# Changes to an antibody Fv against an OmpA-like domain

The target was an OmpA-like domain-containing protein from Mycobacterium heckeshornense.

Target (residues unprefixed): MPLPTTHVFHHPFQPHPRGHRTLKQGGLIHREHPTHITVNGYSDNTGDDAVNVSLSDNRANSVADFLIAKGVTGDRITAKGMGAANPVAGNDTPEGRARNRRVEIVVS

Starting Fv (heavy chain H:, light chain L:, each numbered sequentially): VH: DVQLQESGPGLVKPSQSLSLTCSVTGYSIRDYGRGNWIRQFPGNKLEWMGYINEQGRILYNPSLKNRVSITRDTSKNQFFLKLNSVTAEDTARYYCTRSRPGRDYWGQGTLVTVSA VL: DIVMTQSQKFMSTSVGDRVSITCKASQNVDSFLAWYQQKPGQSPKLLIYSASLRQTGVPDRFTGSGSGTDFTLTINNMKSEDLADYFCQQNSNGTITFGAGTKLELK

Backbone model:
Amino acid sequence: MPLPTTHVFHHPFQPHPRGHRTLKQGGLIHREHPTHITVNGYSDNTGDDAVNVSLSDNRANSVADFLIAKGVTGDRITAKGMGAANPVAGNDTPEGRARNRRVEIVVS
Amino acid sequence: DVQLQESGPGLVKPSQSLSLTCSVTGYSIRDYGRGNWIRQFPGNKLEWMGYINEQGRILYNPSLKNRVSITRDTSKNQFFLKLNSVTAEDTARYYCTRSRPGRDYWGQGTLVTVSA
Amino acid sequence: DIVMTQSQKFMSTSVGDRVSITCKASQNVDSFLAWYQQKPGQSPKLLIYSASLRQTGVPDRFTGSGSGTDFTLTINNMKSEDLADYFCQQNSNGTITFGAGTKLELK
Repeated sequence: MPLPTTHVFHHPFQPHPRGHRTLKQGGLIHREHPTHITVNGYSDNTGDDAVNVSLSDNRANSVADFLIAKGVTGDRITAKGMGAANPVAGNDTPEGRARNRRVEIVVS
Repeated sequence: DVQLQESGPGLVKPSQSLSLTCSVTGYSIRDYGRGNWIRQFPGNKLEWMGYINEQGRILYNPSLKNRVSITRDTSKNQFFLKLNSVTAEDTARYYCTRSRPGRDYWGQGTLVTVSA
Repeated sequence: DIVMTQSQKFMSTSVGDRVSITCKASQNVDSFLAWYQQKPGQSPKLLIYSASLRQTGVPDRFTGSGSGTDFTLTINNMKSEDLADYFCQQNSNGTITFGAGTKLELK
């Protein structure tokens, strides 16, 4: 297995040509290399933990549903809401919170 | 084909607990997605009660949080609703659903009447 | 709690018409908005998800638009089989709430 590859998409994810091309370039839609795809959704740290997990799960599901619509089988995908875990920026500014509201796609 | 089937008692007495089973075929509840319980009251109002997802994570409607529990048995491909301390206002058609954006499945629903 | 308001409970329409059903969220729900159709004696059926994406098998005369707080379901070339209740639903904050519904009726 090649090393895991991570792709980051900021909310809101919208199905459009740039998003589709990025996912194809990462090999996510490639049918001849059956990799496992983990879709981790993240929120900022505002709000209740359980709500943040569900919100981040929604983000992950949006990306997973796009992948399925493009031919990835559901048994190749794990989609998981991580809530406010693993921030990539400070949550004390609007800009940092926007960076944390993201989806990471890990190919392994 | 995916099918969800609700089962359980159709009549429950006030102050008792309502317990329902959702039996799922054609799709593993270990596959990504949410198993929801949604009820529809007389007059057609829809109320989401909560979900359990493929990771076993649960979210409840805050208005029902003290009365509702949702569990699952992955070996039987089933998930469950328990609603405690029911009153006549809990009379509704109860649906189980397997939802994710773009692929949404509903059972036929089961009518539960709360009456003395 | 996010309140979803469908201000028109009933709408009178005719076959062939263009019908627009509105839904307003009490706070920003981004594009986490779905539309459901329900006919008498049936379970709700998903028509539109993510505000504008049609579920498989839904005719293209159904379109969804909007984002944030204001959403519209449009039916072009209304057909008799489209007479039903229509509900909007949000799931943006982890919880799910439905509008009270809009019933399409013949004039």

All structures and binding effects here came from computation, not measurement.

## Step 1: alanine in place of H:Pro101

The change removed a CDR-H3 proline that rested against target Asp65. The predicted hold on the target was neither tighter nor looser, so the starting design remained the reference. Alanine only grazed Ala64, Asp65 and Ile68, but a new hydrogen bond from H:Arg100 to the Gly74 backbone may have compensated.

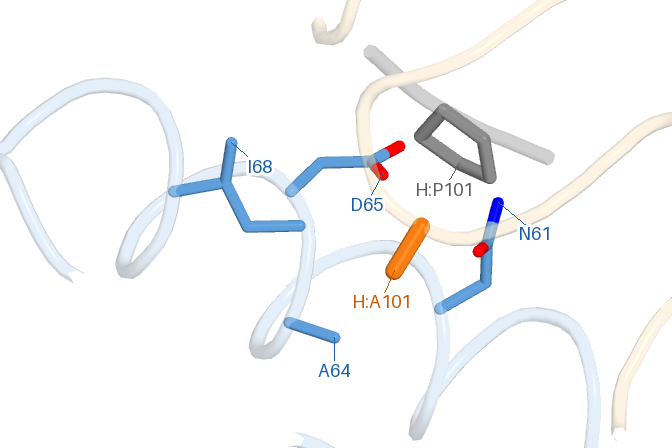
Alanine (orange) in place of H:Pro101 (gray, old binder overlaid on the new pose), with target Asn61, Ala64, Asp65 and Ile68 in blue. Each close-up shows one of several predicted models, with close polar atoms joined by dashes; some don't hold up in repeat predictions, and the text doesn't count them.

## Step 2: isoleucine in place of L:Leu53

This CDR-L2 leucine lay against target Pro15. Isoleucine versus the reference: weaker predicted binding, and the change was dropped. The new residue could not be placed reliably, leaving the loss unexplained.

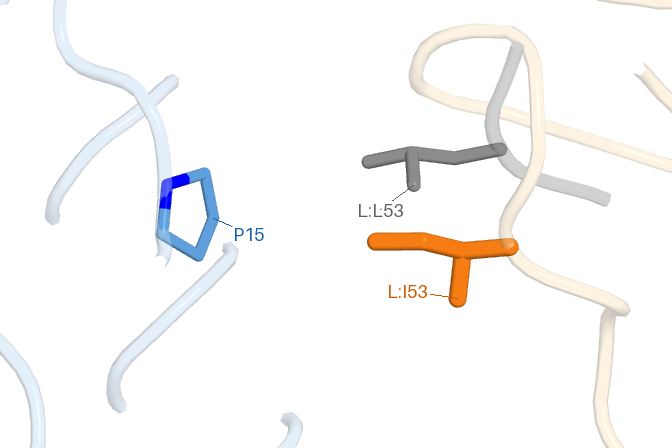
Isoleucine in place of L:Leu53, with target Pro15.

## Step 3: tyrosine in place of H:Glu54, glutamate in place of H:Gln55

In CDR-H2, H:Glu54 sat near the like-charged target Asp57, while H:Gln55 brushed Lys80. The modelled interface after both changes was plausibly more stable, and this became the reference. H:Tyr54 lightly touched Ala79 and Lys80, H:Glu55 formed a salt bridge with Lys80, and H:Tyr32 gained a hydrogen bond to the Ala79 backbone. Relieved repulsion, the new charge pair, or both could have helped.

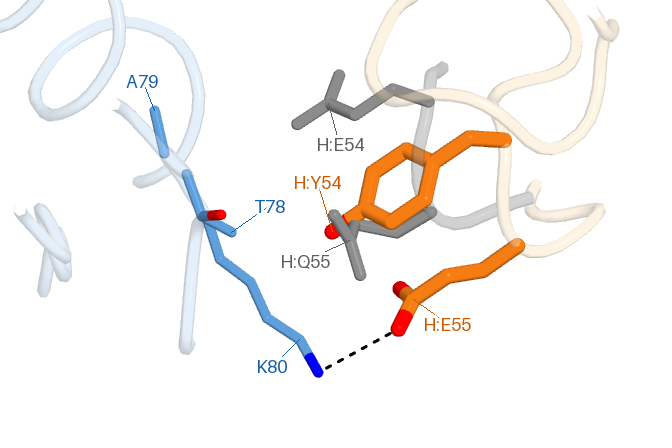
Tyrosine and glutamate in place of H:Glu54 and H:Gln55, with target Thr78, Ala79 and Lys80.

## Step 4: arginine in place of L:Tyr49

This framework tyrosine leaned on target Asp65. Arginine rendered the Fv a more potent binder in the prediction and was carried forward. It formed a salt bridge with Asp65, suggesting that a positive charge suited this carboxylate better than an aromatic ring. H:Tyr51 and H:Leu59 also gained packing against Ser54 and Val51, respectively.

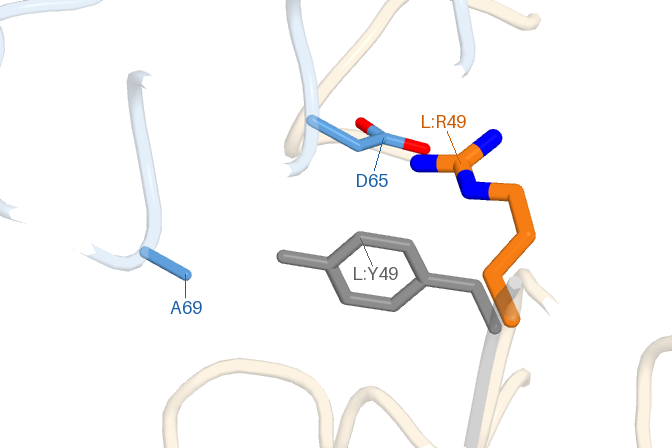
Arginine in place of L:Tyr49, with target Asp65 and Ala69.

## Step 5: histidine in place of H:Gly102, tyrosine in place of L:Phe32

The CDR-H3 glycine's backbone hydrogen-bonded to target Asp65, and the CDR-L1 phenylalanine covered Asn58 and Arg59. The modelled variant seemed to bind about as strongly as the reference and was not kept. Histidine preserved the backbone bond and added contacts with Asp65, Ile68 and Ala69, while tyrosine met His11 and Arg59. Losing the hydrogen bond from H:Tyr51 to Ser54 may have offset any benefit.

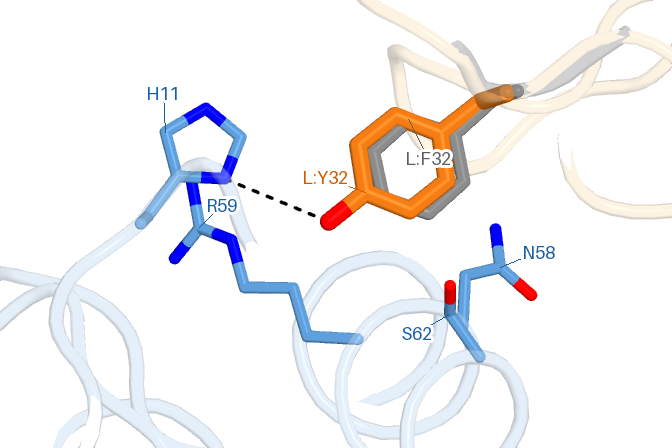
Tyrosine in place of L:Phe32, with target His11, Asn58, Arg59 and Ser62.

## Step 6: serine in place of H:Tyr32, tyrosine in place of L:Arg49

H:Tyr32, in CDR-H1, hydrogen-bonded to target Asn61 and lay against Ala79; L:Arg49 paired with Asp65. As I read the prediction, this was a loss for binding, and the reference stood. Serine hardly reached Ala79, and L:Tyr49 only packed against Asp65. Given step 4, surrendering the salt bridge probably contributed.

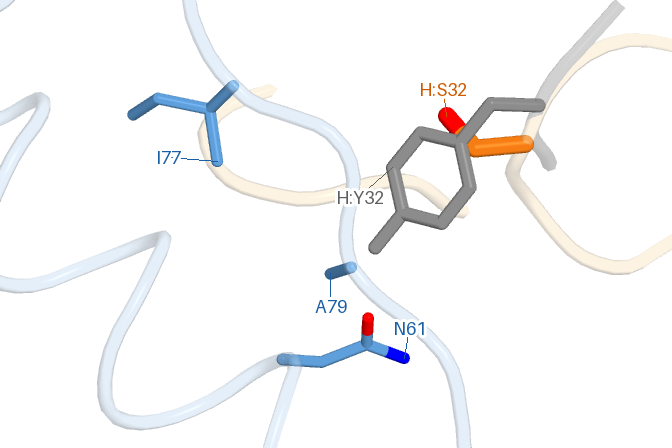
Serine in place of H:Tyr32, with target Asn61, Ile77 and Ala79.

## Step 7: threonine in place of H:Arg34, phenylalanine in place of L:Gly94

The CDR-H1 arginine formed a salt bridge with target Asp57 and hydrogen bonds to Asn58 and the Ser54 backbone. The CDR-L3 glycine's backbone also bonded to Ser54. The predicted hold after these changes was far looser, and both were dropped. Threonine merely grazed Asp57, phenylalanine traded the Ser54 bond for contact with Val51, and L:Asp30 lost its bond to His11. Dismantling this polar network was the likely cost.

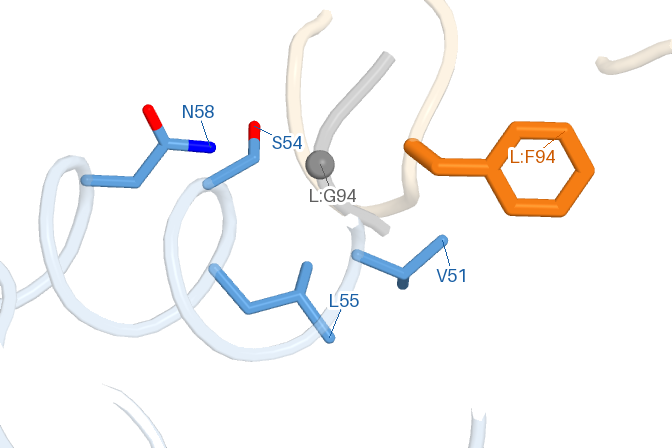
Phenylalanine in place of L:Gly94, with target Val51, Ser54, Leu55 and Asn58.

## Step 8: isoleucine in place of H:Tyr32, tyrosine in place of L:Gly94

H:Tyr32 engaged target Asn61 and Ala79, and L:Gly94 bonded to Ser54. This pair versus the reference: equivalent in predicted binding, and not adopted. Isoleucine scarcely touched Ala79, while L:Tyr94 rested on Val51. Tolerance of an aromatic ring here suggested that step 7 had suffered mainly from losing H:Arg34, though that change was never isolated.

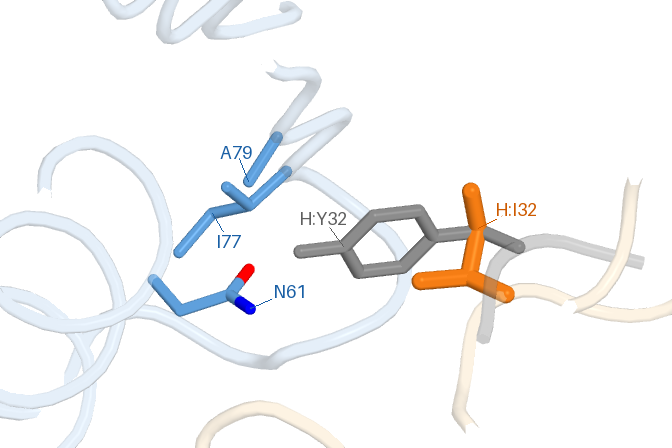
Isoleucine in place of H:Tyr32, with target Asn61, Ile77 and Ala79.

## Step 9: tryptophan in place of L:Phe32

The phenylalanine sat against target Asn58 and Arg59. The computed interface after the change was plausibly less stable, so phenylalanine stayed. Tryptophan kept both contacts and added Ser62, but H:Leu59 lost Val51. The bulkier ring may have shifted the fit elsewhere.

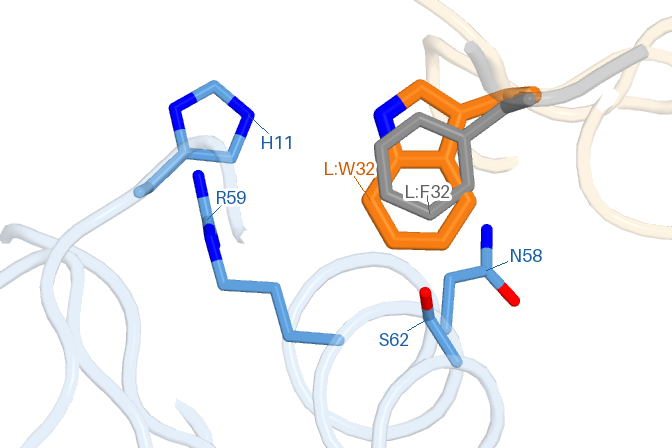
Tryptophan in place of L:Phe32, with target His11, Asn58, Arg59 and Ser62.

## Step 10: threonine in place of H:Gly102, arginine in place of L:Ser50

The glycine's backbone bonded to target Asp65, while the CDR-L2 serine skimmed Ser62 and Asp65. The changes rendered the Fv a far less potent binder in the model and were discarded. L:Arg50 packed against Ser62 and formed a salt bridge with Asp65, but threonine lost the backbone bond and only brushed Ile68. H:Arg34 also lost hydrogen bonds to Ser54 and Asn58. These losses apparently outweighed another charge pair.

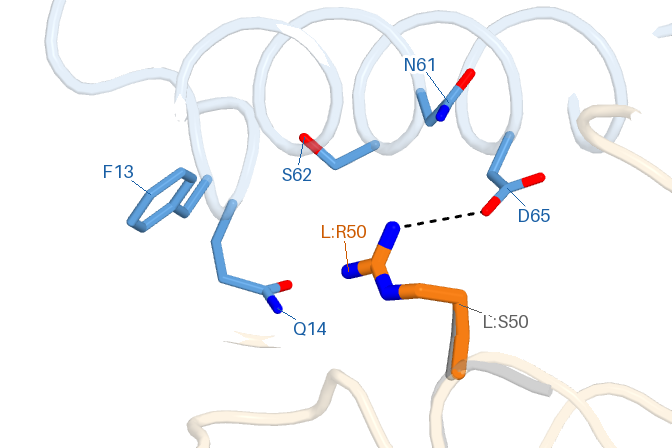
Arginine in place of L:Ser50, with the old binder overlaid on the new pose beside target Asn61, Ser62 and Asp65.

## Step 11: threonine in place of H:Tyr51, tyrosine in place of H:Leu59

In CDR-H2, H:Tyr51 packed against and hydrogen-bonded to target Ser54, and H:Leu59 covered Ala50 and Val51. The modelled variant seemed to bind less strongly than the reference, which was retained. Threonine made no lasting contact, H:Tyr59 lay on Val53 and Ser54, and H:Arg34 lost its bond to the Ser54 backbone. The relocated ring probably could not replace the original pair's interactions.

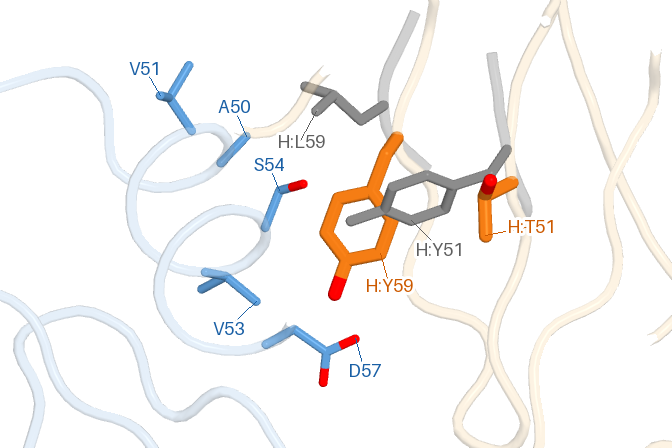
Threonine and tyrosine in place of H:Tyr51 and H:Leu59, with target Ala50, Val51, Val53 and Ser54.

## Step 12: tryptophan in place of H:Tyr32, tyrosine in place of L:Phe32

H:Tyr32 contacted target Asn61 and Ala79, and L:Phe32 contacted Asn58 and Arg59. To my eye, the pair was a predicted non-event for binding, and the reference stood. Tryptophan found no steady partner, whereas L:Tyr32 kept both contacts and added His11. Gains and losses may have cancelled.

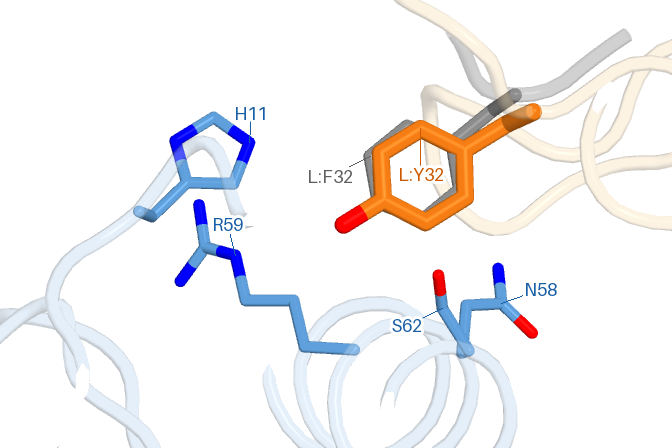
Tyrosine in place of L:Phe32, with target His11, Asn58, Arg59 and Ser62.

## Step 13: alanine in place of H:Pro101

The proline now rested against target Asn61 and Ala64. This time the change left the predicted hold looser, and it was dropped. Alanine's backbone hydrogen-bonded to Asn61, but the packing disappeared, as did the bond from L:Asp30 to His11. The contrast with step 1 suggested a dependence on the surrounding sequence.

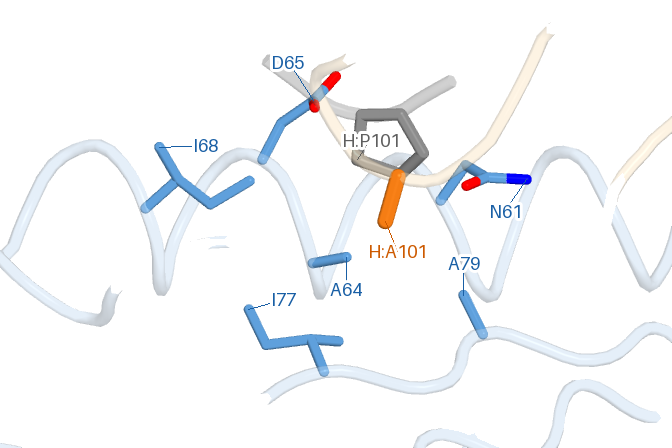
Alanine in place of H:Pro101, with target Asn61, Ala64, Asp65 and Ile68.

## Step 14: glutamate in place of L:Leu53

The leucine now lay against target Asp65 and Ala69. Glutamate versus the reference: weaker computed binding, so leucine stayed. Glutamate retained only the Ala69 contact, and its negative charge was probably unwelcome near Asp65.

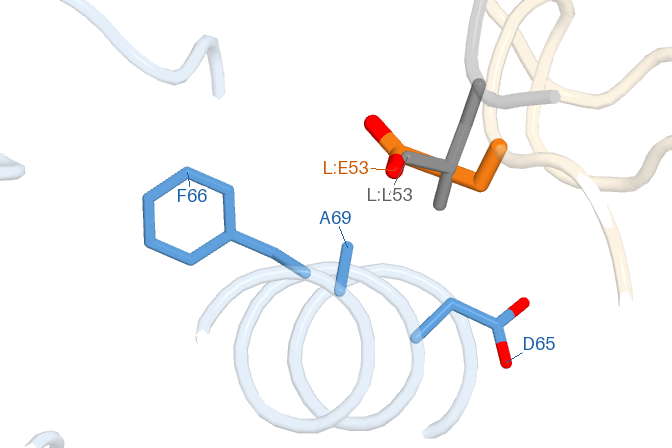
Glutamate in place of L:Leu53, with target Asp65, Phe66 and Ala69.

## Step 15: alanine in place of H:Pro101, glycine in place of L:Ser92

The proline contacted target Asn61 and Ala64, while the CDR-L3 serine grazed Leu55. The predicted interface after both changes was plausibly more stable, and both were kept. Alanine bonded to Asn61 through its backbone and packed against Asn61, Ala64 and Asp65. H:Arg100 gained hydrogen bonds to the Gly74 and Ile77 backbones, and H:Arg103 paired with Asp75, although H:Tyr51 lost its Ser54 bond.

Glycine still only grazed Leu55, yet it alone distinguished this variant from step 13. Its effect was presumably indirect, perhaps through flexibility that let CDR-H3 settle differently.

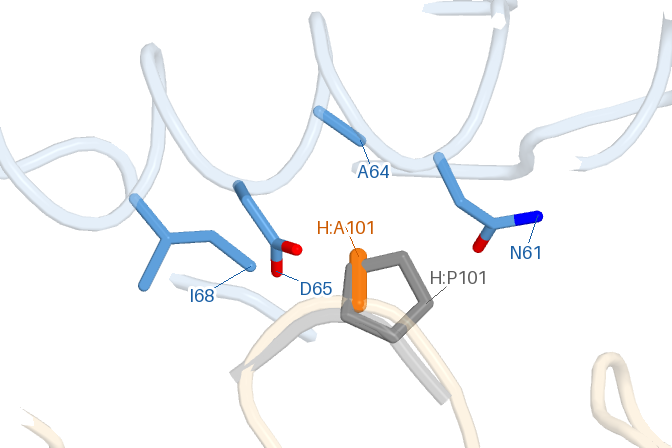
Alanine in place of H:Pro101, with target Asn61, Ala64, Asp65 and Ile68.

## The resulting design and the target's preferences

The best design came from step 15 and was predicted to bind far better than the start. It carried H:Tyr54, H:Glu55, H:Ala101, L:Arg49 and L:Gly92.

Final Fv: VH: DVQLQESGPGLVKPSQSLSLTCSVTGYSIRDYGRGNWIRQFPGNKLEWMGYINYEGRILYNPSLKNRVSITRDTSKNQFFLKLNSVTAEDTARYYCTRSRAGRDYWGQGTLVTVSA VL: DIVMTQSQKFMSTSVGDRVSITCKASQNVDSFLAWYQQKPGQSPKLLIRSASLRQTGVPDRFTGSGSGTDFTLTINNMKSEDLADYFCQQNGNGTITFGAGTKLELK

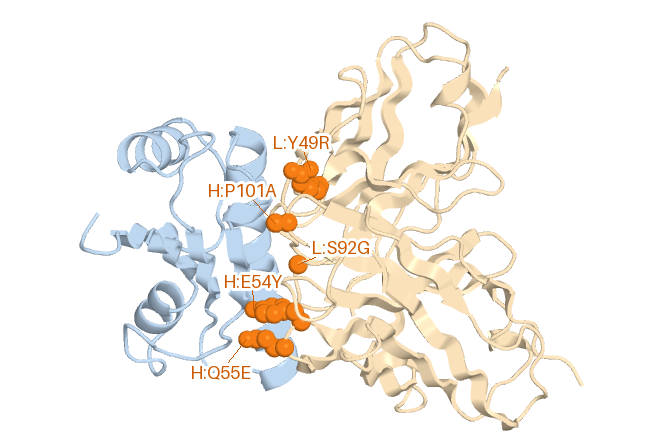
The final complex, with the target pale blue, the binder pale orange and the changed side chains as orange spheres.

The predictions favored complementary charges: H:Arg34 at target Asp57, L:Arg49 at Asp65 and, less separably, H:Glu55 at Lys80 beside a neutral H:Tyr54. Packing came from aromatic H:Tyr51 and L:Phe32 and aliphatic H:Leu59 and L:Leu53. In CDR-H3, they favored an intact backbone bond from H:Gly102 to Asp65 and arginines reaching Gly74, Asp75 and Ile77, with small H:Ala101 helping only alongside L:Gly92. H:Tyr32 and L:Gly94 appeared more tolerant, though both were only changed in pairs.

The predictions argued against tryptophan in place of L:Phe32, isoleucine or glutamate in place of L:Leu53, and paired changes that put threonine in place of H:Arg34, H:Tyr51 or H:Gly102. In those pairs, new contacts did not make up for the polar bonds lost along the target helix from Ser54 to Asp65.